Mutating a minibinder against a CdiI immunity protein

The target is a bacterial CdiI immunity protein domain-containing protein.

Target sequence: MSDVLALLDVFHRARDLVARPGNDFAWSSWRDGDHALEEIDAIILRLQRGEIPARQAMSILFAPTGPMQELSLSSGWGNRFLGLAEEFDAAIGDAP

Starting binder sequence: SFLGFLYSLKEALKKLKEEVSKSDLPEEVKKYKEKALEMAIAFVENVIIAYEAGRDEKWLRKMLSLFMEDLEEKIKNFEEEYKRENQ

In silico complex, binder last:
Amino acid sequence: MSDVLALLDVFHRARDLVARPGNDFAWSSWRDGDHALEEIDAIILRLQRGEIPARQAMSILFAPTGPMQELSLSSGWGNRFLGLAEEFDAAIGDAP
Amino acid sequence: SFLGFLYSLKEALKKLKEEVSKSDLPEEVKKYKEKALEMAIAFVENVIIAYEAGRDEKWLRKMLSLFMEDLEEKIKNFEEEYKRENQ
């Protein structure tokens, strides 16, 4: 079962990392920081309303080779990403 | 041991990157493979740090397997596309 409050916390912390100046988007699947934040903010908005976005839409951002992993490795916060990804997996829970 | 495996993998990736750097591959292919291997080394280093910090081994093994499989696929696709575009 997905934990909406835990998901919201994880996505807020991910947003903070992505919004940092100095991130290197050249190797990420995201076009630039603005597009990355738009995608994350859309998810946050739905979670704030008590809605749970499709599991796939959230999971792809935290995928092992997804855009956030790519950004974290090129920007030097890959260890923090691994921590967030584990917390995301815990918050999203098992598929029903 | 998992930690022993991770250190061995890191060293193998470093050696492979050096071999790519010394190769006669086209410069564009060489640069792509070097960057991909650099990212792989950084990822393995982060897995080592996470493992030593007590994160779950089973989860880390899953992340490692998926990352390496996808990276290998990305390299293969780049090389195939390069060959196609350079006739």
């Amino acid at each position: 079962m997905s934990d909406v409050l835990a998901l919201l916390d994880v996505f807020h912390r991910a947003r903070d990392l992505v919004a940092r100046p100095g991130n290197d988007f050249a190797w990420s699947s995201w076009r630039d920081g603005d597009h990355a934040l738009e995608e994350i903010d859309a998810i946050i908005l739905r979670l704030q309303r008590g809605e749970i976005p499709a599991r796939q839409a959230m999971s792809i951002l935290f995928a092992p080779t997804g855009p956030m992993q790519e950004l974290s490795l090129s920007s030097g916060w890959g260890n923090r990403f691994l921590g967030l990804a584990e917390e995301f997996d815990a918050a999203i829970g098992d598929a029903p | 041991s998992f930690l022993g495996f991770l250190y061995s993998l890191k060293e193998a990736l470093k050696k492979l990157k050096e071999e790519v750097s010394k190769s006669d591959l086209p410069e564009e292919v060489k640069k792509y493979k070097e960057k991909a291997l650099e990212m792989a080394i950084a990822f393995v280093e982060n897995v080592i740090i996470a493992y030593e910090a007590g994160r779950d081994e089973k989860w880390l093994r899953k992340m490692l397997s998926l990352f390496m499989e996808d990276l290998e696929e990305k390299i293969k696709n780049f090389e195939e596309e390069y060959k196609r575009e350079n006739q």

Every structure and outcome here is computed, with nothing measured in an experiment.

Compare the M63L candidate with the starting design, our first working design: which is predicted to bind the target more tightly?

Prediction: The working design. Its Met63, in helix 3, rests against the target's Pro64, while the leucine version cannot be placed on the target with confidence. Perhaps a branched side chain fits here less easily than a flexible one.

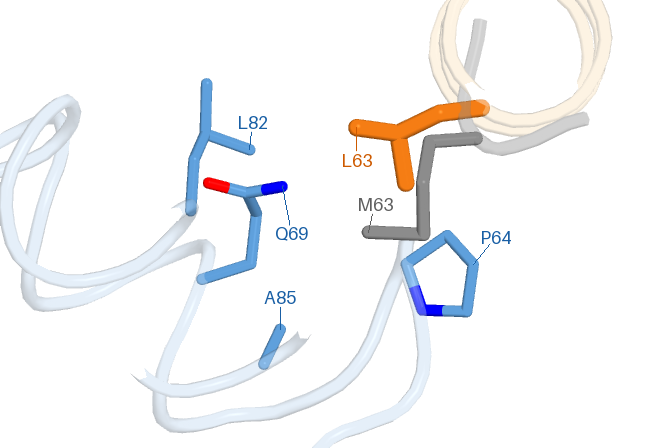
M63L beside target Pro64, Gln69, Leu82 and Ala85, with the old side chain gray, the new one orange and target residues blue. Dashes in these pictures mark polar contacts in a single prediction; the text counts only contacts that most of the models share.

What does D56Y do to the modelled strength of the complex?

Prediction: Weakens it. Binder Asp56 lies in a loop and only grazes target Glu86. Removing an acid near another acid might sound helpful, but tyrosine yields no reliable bound structure, and that faint original contact does not explain the loss.

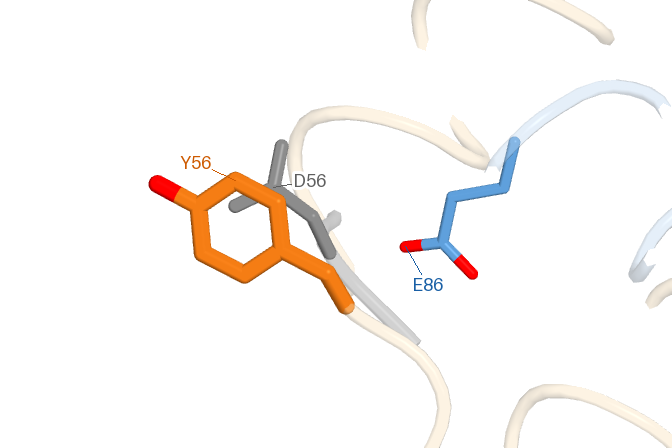
D56Y beside target Glu86.

What would you expect D70A to do to the strength of binding, if anything?

Prediction: Probably nothing. Asp70, in binder helix 3, touches target Thr65 and forms a hydrogen bond with it. Alanine keeps the touch without the bond, which suggests that the bond adds little. With no advantage, the mutation is left behind.

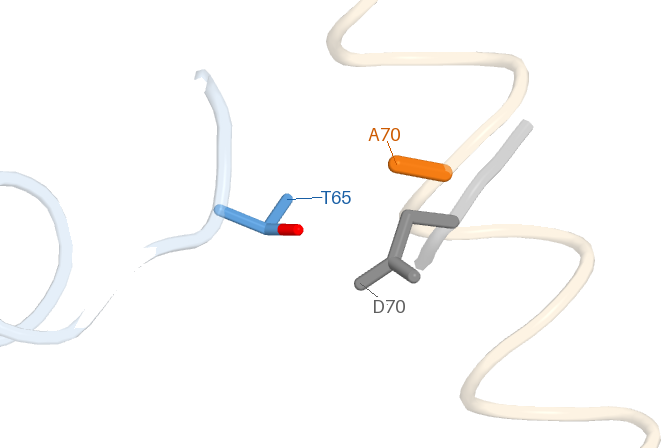
D70A beside target Thr65.

Set the W59F candidate against the working design: which is expected to hold the target more tightly?

Prediction: Neither; they look equivalent, and Trp59 stays. This helix 3 residue lies across target Leu82, Ala85 and Glu86 and donates a hydrogen bond to Asp89. Phenylalanine retains only Ala85 and Glu86, while binder Asp56 gains a backbone hydrogen bond to Glu86, their negative charges sitting close. A smaller aromatic ring seems sufficient.

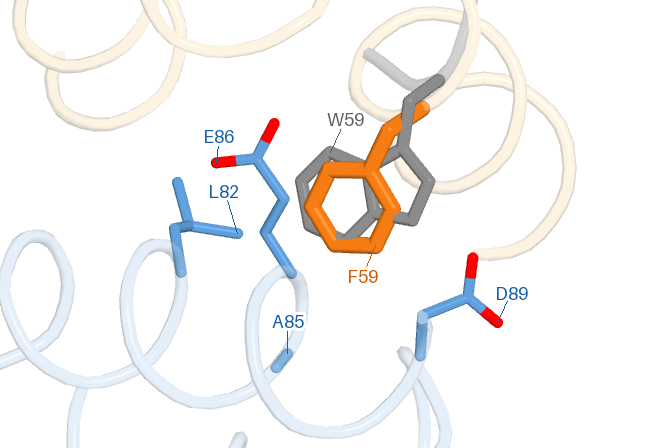
W59F with target Leu82, Ala85, Glu86 and Asp89.

What does L66M do to the computed strength of the complex?

Prediction: Nothing notable, so Leu66 remains. From binder helix 3, leucine and methionine both lean on target Pro64. The proline ring offers a nonpolar surface that either side chain can apparently cover.

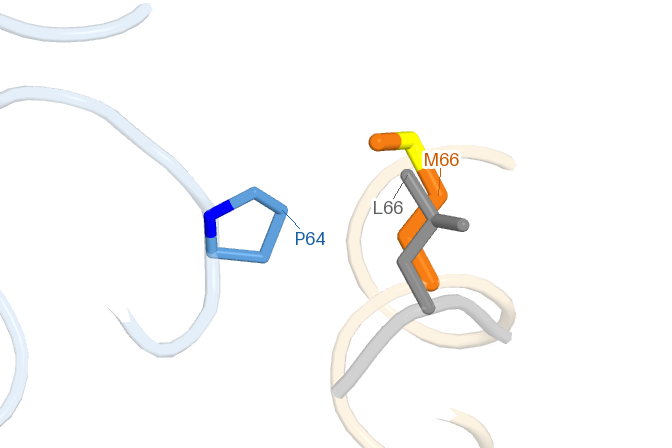
L66M beside target Pro64.

How would you expect A53E to affect binding, if at all?

Prediction: Probably strengthen it, and A53E enters the working design. Ala53, in binder helix 2, has no consistent contact with the target, whereas the longer glutamate just reaches target Asn79. A carboxylate can accept a hydrogen bond from an amide, which may be the attraction, although so light a contact is thin evidence.

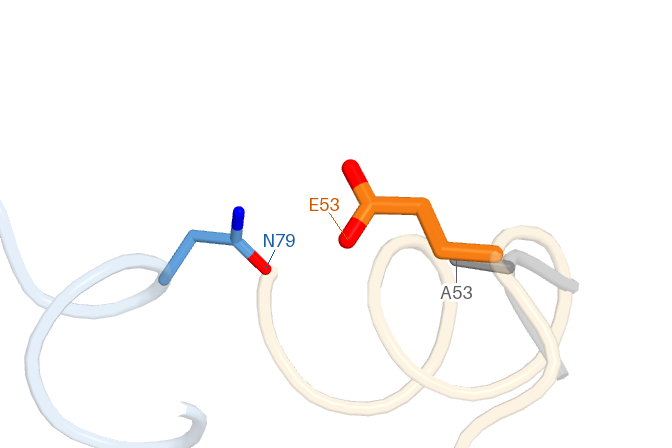
A53E beside target Asn79.

Compare the K62R candidate with this updated design: which is predicted to bind more tightly?

Prediction: Neither, and Lys62 is retained. The mutation preserves a positive charge on binder helix 3, and neither lysine nor arginine engages the target in any steady way.

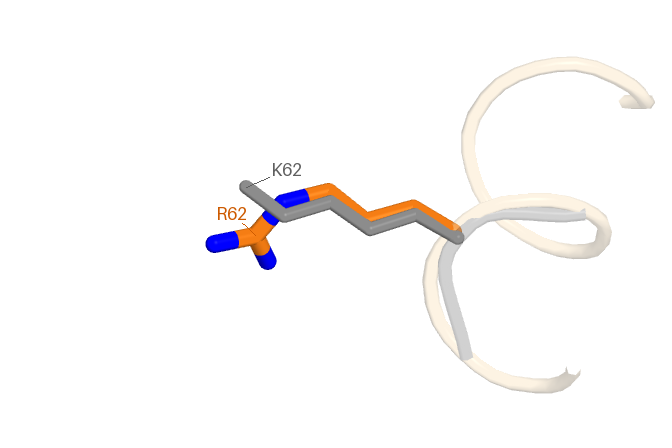
K62R, with no target residue near enough to draw.

What does A50P do to the modelled strength of the complex?

Prediction: Weakens it greatly. Binder Ala50, in helix 2, brushes target Asn79 and Leu82; with proline, the binding arrangement becomes uncertain. Proline lacks the backbone hydrogen that a helix needs for its internal bonding, so it may distort the helix, and its ring may also crowd the target.

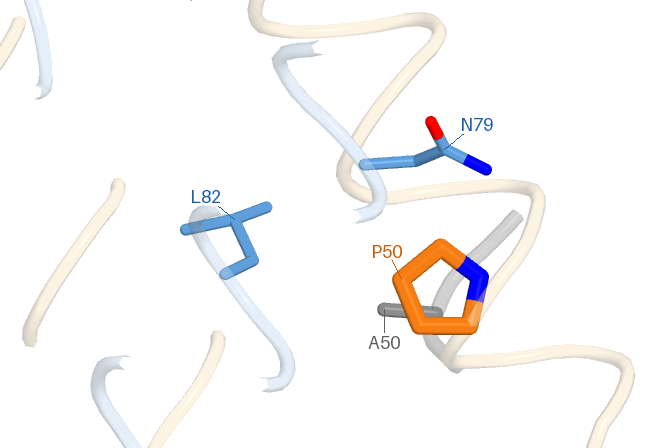
A50P with target Asn79 and Leu82.

What change in binding, if any, would you expect from F43I?

Prediction: Probably a weakening. Phe43 extends from binder helix 2 onto target Gln69 and Leu73, and the isoleucine candidate has no dependable placement. A shorter side chain that branches near the backbone plausibly cannot cover the surface that the flat ring does.

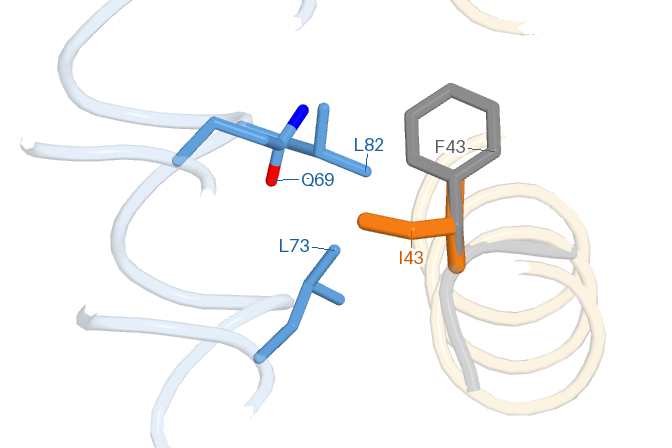
F43I laid onto the earlier design's pose, with target Gln69, Leu73 and Leu82.

Between the A50L candidate and the working design, which is expected to bind more tightly?

Prediction: The working design, by a wide margin. Binder Ala50 makes light contact with target Asn79 and Leu82, and leucine, like proline, leaves no trustworthy complex to inspect. Since leucine is comfortable in helices, the likelier common lesson is that this position has little room.

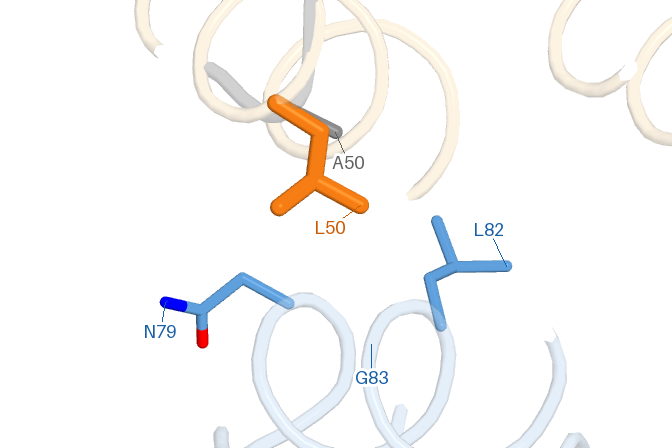
A50L with target Asn79, Leu82 and Gly83.

What does W59N do to the computed strength of the complex?

Prediction: Weakens it. Binder Trp59 covers target Leu82, Ala85 and Glu86 and bonds to Asp89, while the asparagine candidate's contacts cannot be assigned reliably. Phenylalanine manages without the hydrogen bond, so what small, polar asparagine lacks is probably the broad ring surface.

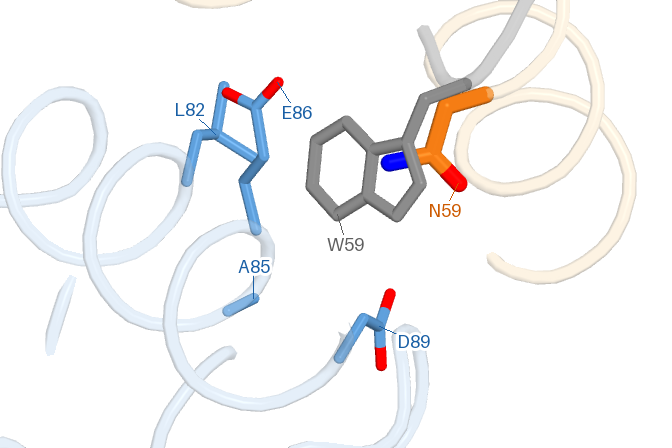
W59N with target Leu82, Ala85, Glu86 and Asp89.

What would you expect N46S to do to the strength of binding?

Prediction: Probably strengthen it, and by a lot; N46S is carried forward. Asn46, in binder helix 2, sits against target Gly78 and Asn79, and serine keeps only Gly78. Along the same helix, Glu38 and Ala42 now meet target Trp27, and Ala42 also meets Leu73.

The smaller residue may let the helix settle more snugly. The improvement comes even though binder Trp59 loses its hydrogen bond to target Asp89 and binder Lys74 its salt bridge to target Glu70.

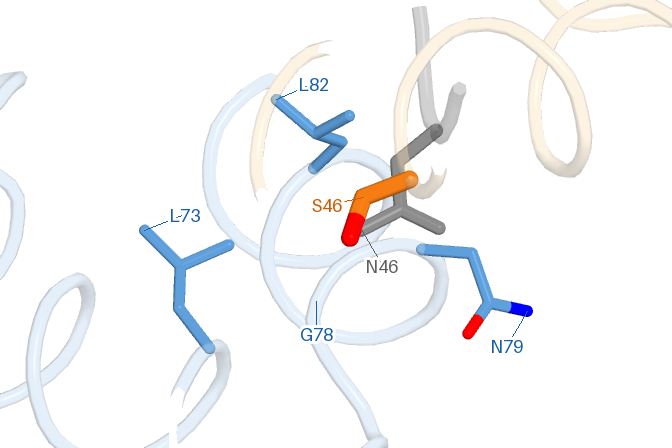
N46S with target Leu73, Gly78, Asn79 and Leu82.

Compare the G4S candidate with the working design: which has the tighter predicted binding?

Prediction: Neither; they rank about level, and Gly4 stays. This position belongs to binder helix 1, where neither glycine nor serine, with its added hydroxyl, finds a lasting partner on the target.

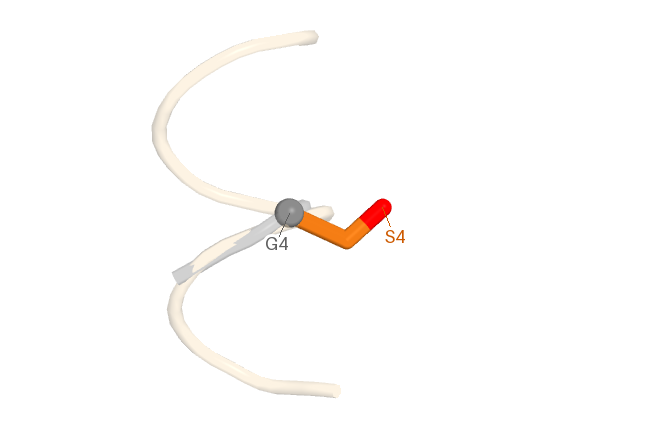
G4S, with no target residue close enough to show.

What does M39I do to the modelled strength of the complex?

Prediction: Weakens it sharply. In the working design, Met39 of helix 2 nestles against target Trp27, Glu70 and Leu73. Isoleucine scarcely reaches Leu73, and the packing recently gained by binder Glu38 and Ala42 disappears. New contacts from binder Arg55 and Asp56 to target Glu86, and from Trp59 to target Asp89, do not compensate. Methionine's length and flexibility appear to matter here.

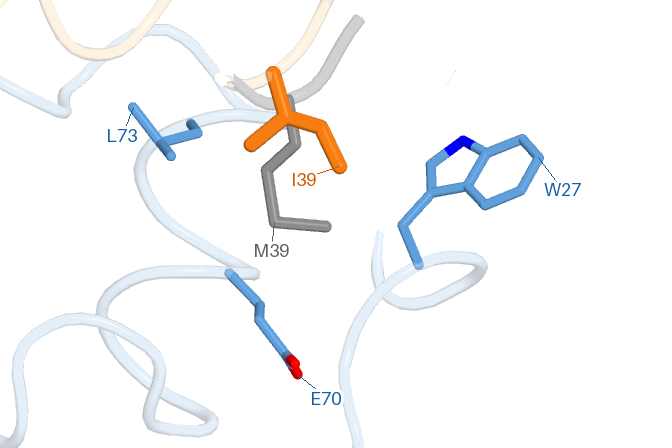
M39I with target Trp27, Glu70 and Leu73.

How would you expect binding to respond to L60Y?

Prediction: Probably by weakening a great deal. Leu60, in binder helix 3, only skims target Leu82. Tyrosine presses on Leu82 and Glu86 and forms a hydrogen bond with the latter, while binder Tyr32 gains contact with target Trp27 and Ser46 with target Asn79.

However, binder Glu38 and Ala42 come away from Trp27, and Ala50 from Asn79. The bulky ring may shift how the binder sits, so added contacts need not mean a better fit.

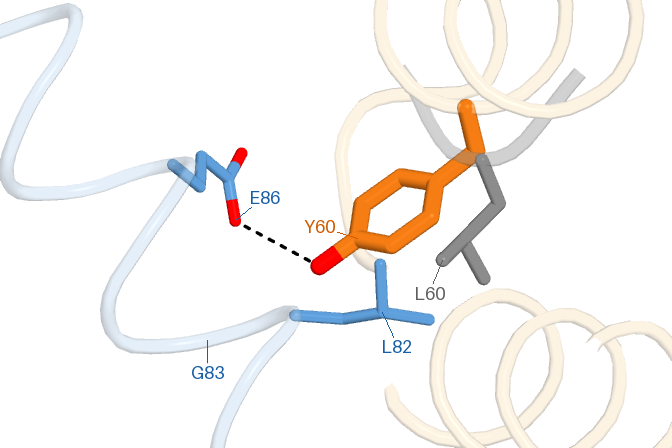
L60Y with target Leu82, Gly83 and Glu86.

Set the M63E candidate against the working design: which is predicted to bind more tightly?

Prediction: The M63E candidate, which becomes the working design. Binder Met63 lies against target Pro64 and Leu82, whereas glutamate makes only glancing contact with these and Phe62. Elsewhere, the binder's Asp56 backbone bonds to target Glu86, Trp59 recovers its bond to target Asp89, and Phe67 meets target Gln69, though Asp70 loses its bond to target Thr65.

Glutamate, like methionine, is slender near the backbone, which might explain why it is tolerated where leucine, in an earlier design, is not. Its own contacts do not account for the gain.

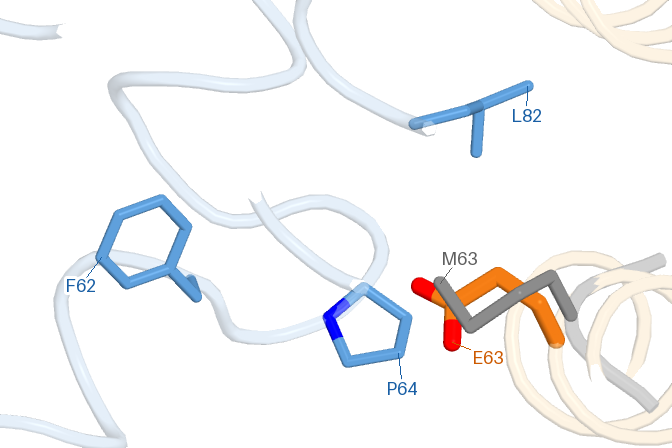
M63E with target Phe62, Pro64 and Leu82.

What does W59F do to the computed strength of the complex in this new setting?

Prediction: Nothing notable, and tryptophan is kept. Phenylalanine again holds target Ala85 and Glu86 while giving up Leu82 and the bond to Asp89. Binder Leu60 and Glu63 now close on Leu82, possibly making up for the smaller ring.

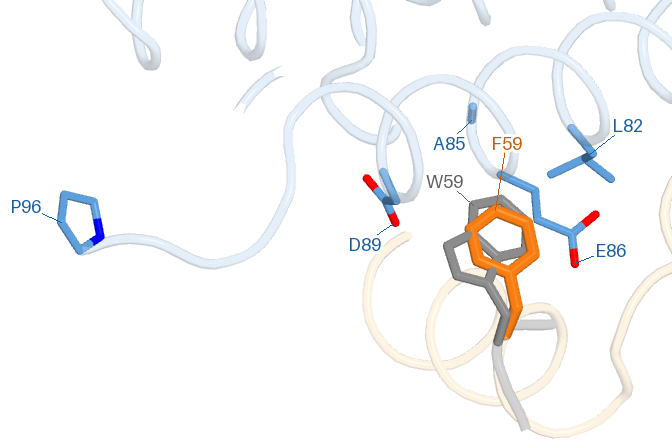
W59F with target Leu82, Ala85, Glu86, Asp89 and Pro96.

What would you expect W59L to do to binding, if anything?

Prediction: Probably weaken it severely. Of the target residues that Trp59 touches, leucine retains only Glu86. Binder Val47 and Ala50 also lose target Leu82, and Arg55 loses its salt bridge to target Glu87, although Asp70 regains its bond to target Thr65. Taken with phenylalanine and asparagine, this suggests that the site needs an aromatic face and that being nonpolar is not enough.

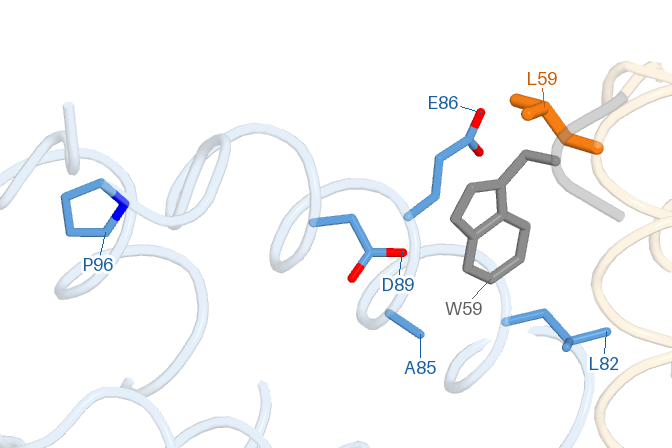
W59L with target Leu82, Ala85, Glu86, Asp89 and Pro96.

The best design overall carries N46S, A53E and M63E, and its predicted binding is far better than the starting design's, with a confidently modelled interface.

Final binder sequence: SFLGFLYSLKEALKKLKEEVSKSDLPEEVKKYKEKALEMAIAFVESVIIAYEEGRDEKWLRKELSLFMEDLEEKIKNFEEEYKRENQ

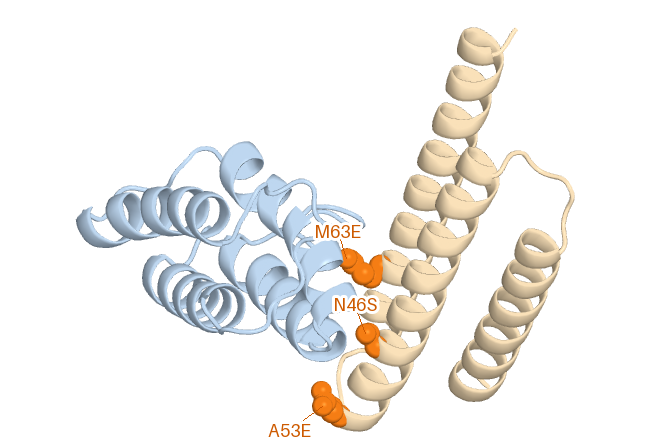
The whole final complex, with the target pale blue, the binder pale orange and side chains that differ from the start as orange spheres.

So what does this target want from a binder? On helix 2, the predictions favor a long, flexible Met39 and an aromatic Phe43 over the target patch formed by Trp27, Gln69, Glu70 and Leu73. They favor small residues at binder positions 46 and 50, facing target Gly78 and Leu82, and glutamate at 53, which forms a hydrogen bond with target Asn79 in the final model.

On helix 3, they favor tryptophan or phenylalanine at 59 against target Ala85 and Glu86, glutamate at 63, and either leucine or methionine at 66 against target Pro64. Binder Phe67 adds packing on target Thr65, Gln69 and Leu73, while Arg55 and Lys74 pair with the target's acids, though no candidate tests these positions.

The predictions argue against isoleucine at binder positions 39 or 43, proline or leucine at 50, tyrosine at 56 or 60, leucine at 63, and losing the ring at 59. Overall, they appear to reward side chains of well-matched size and shape more than any single hydrogen bond.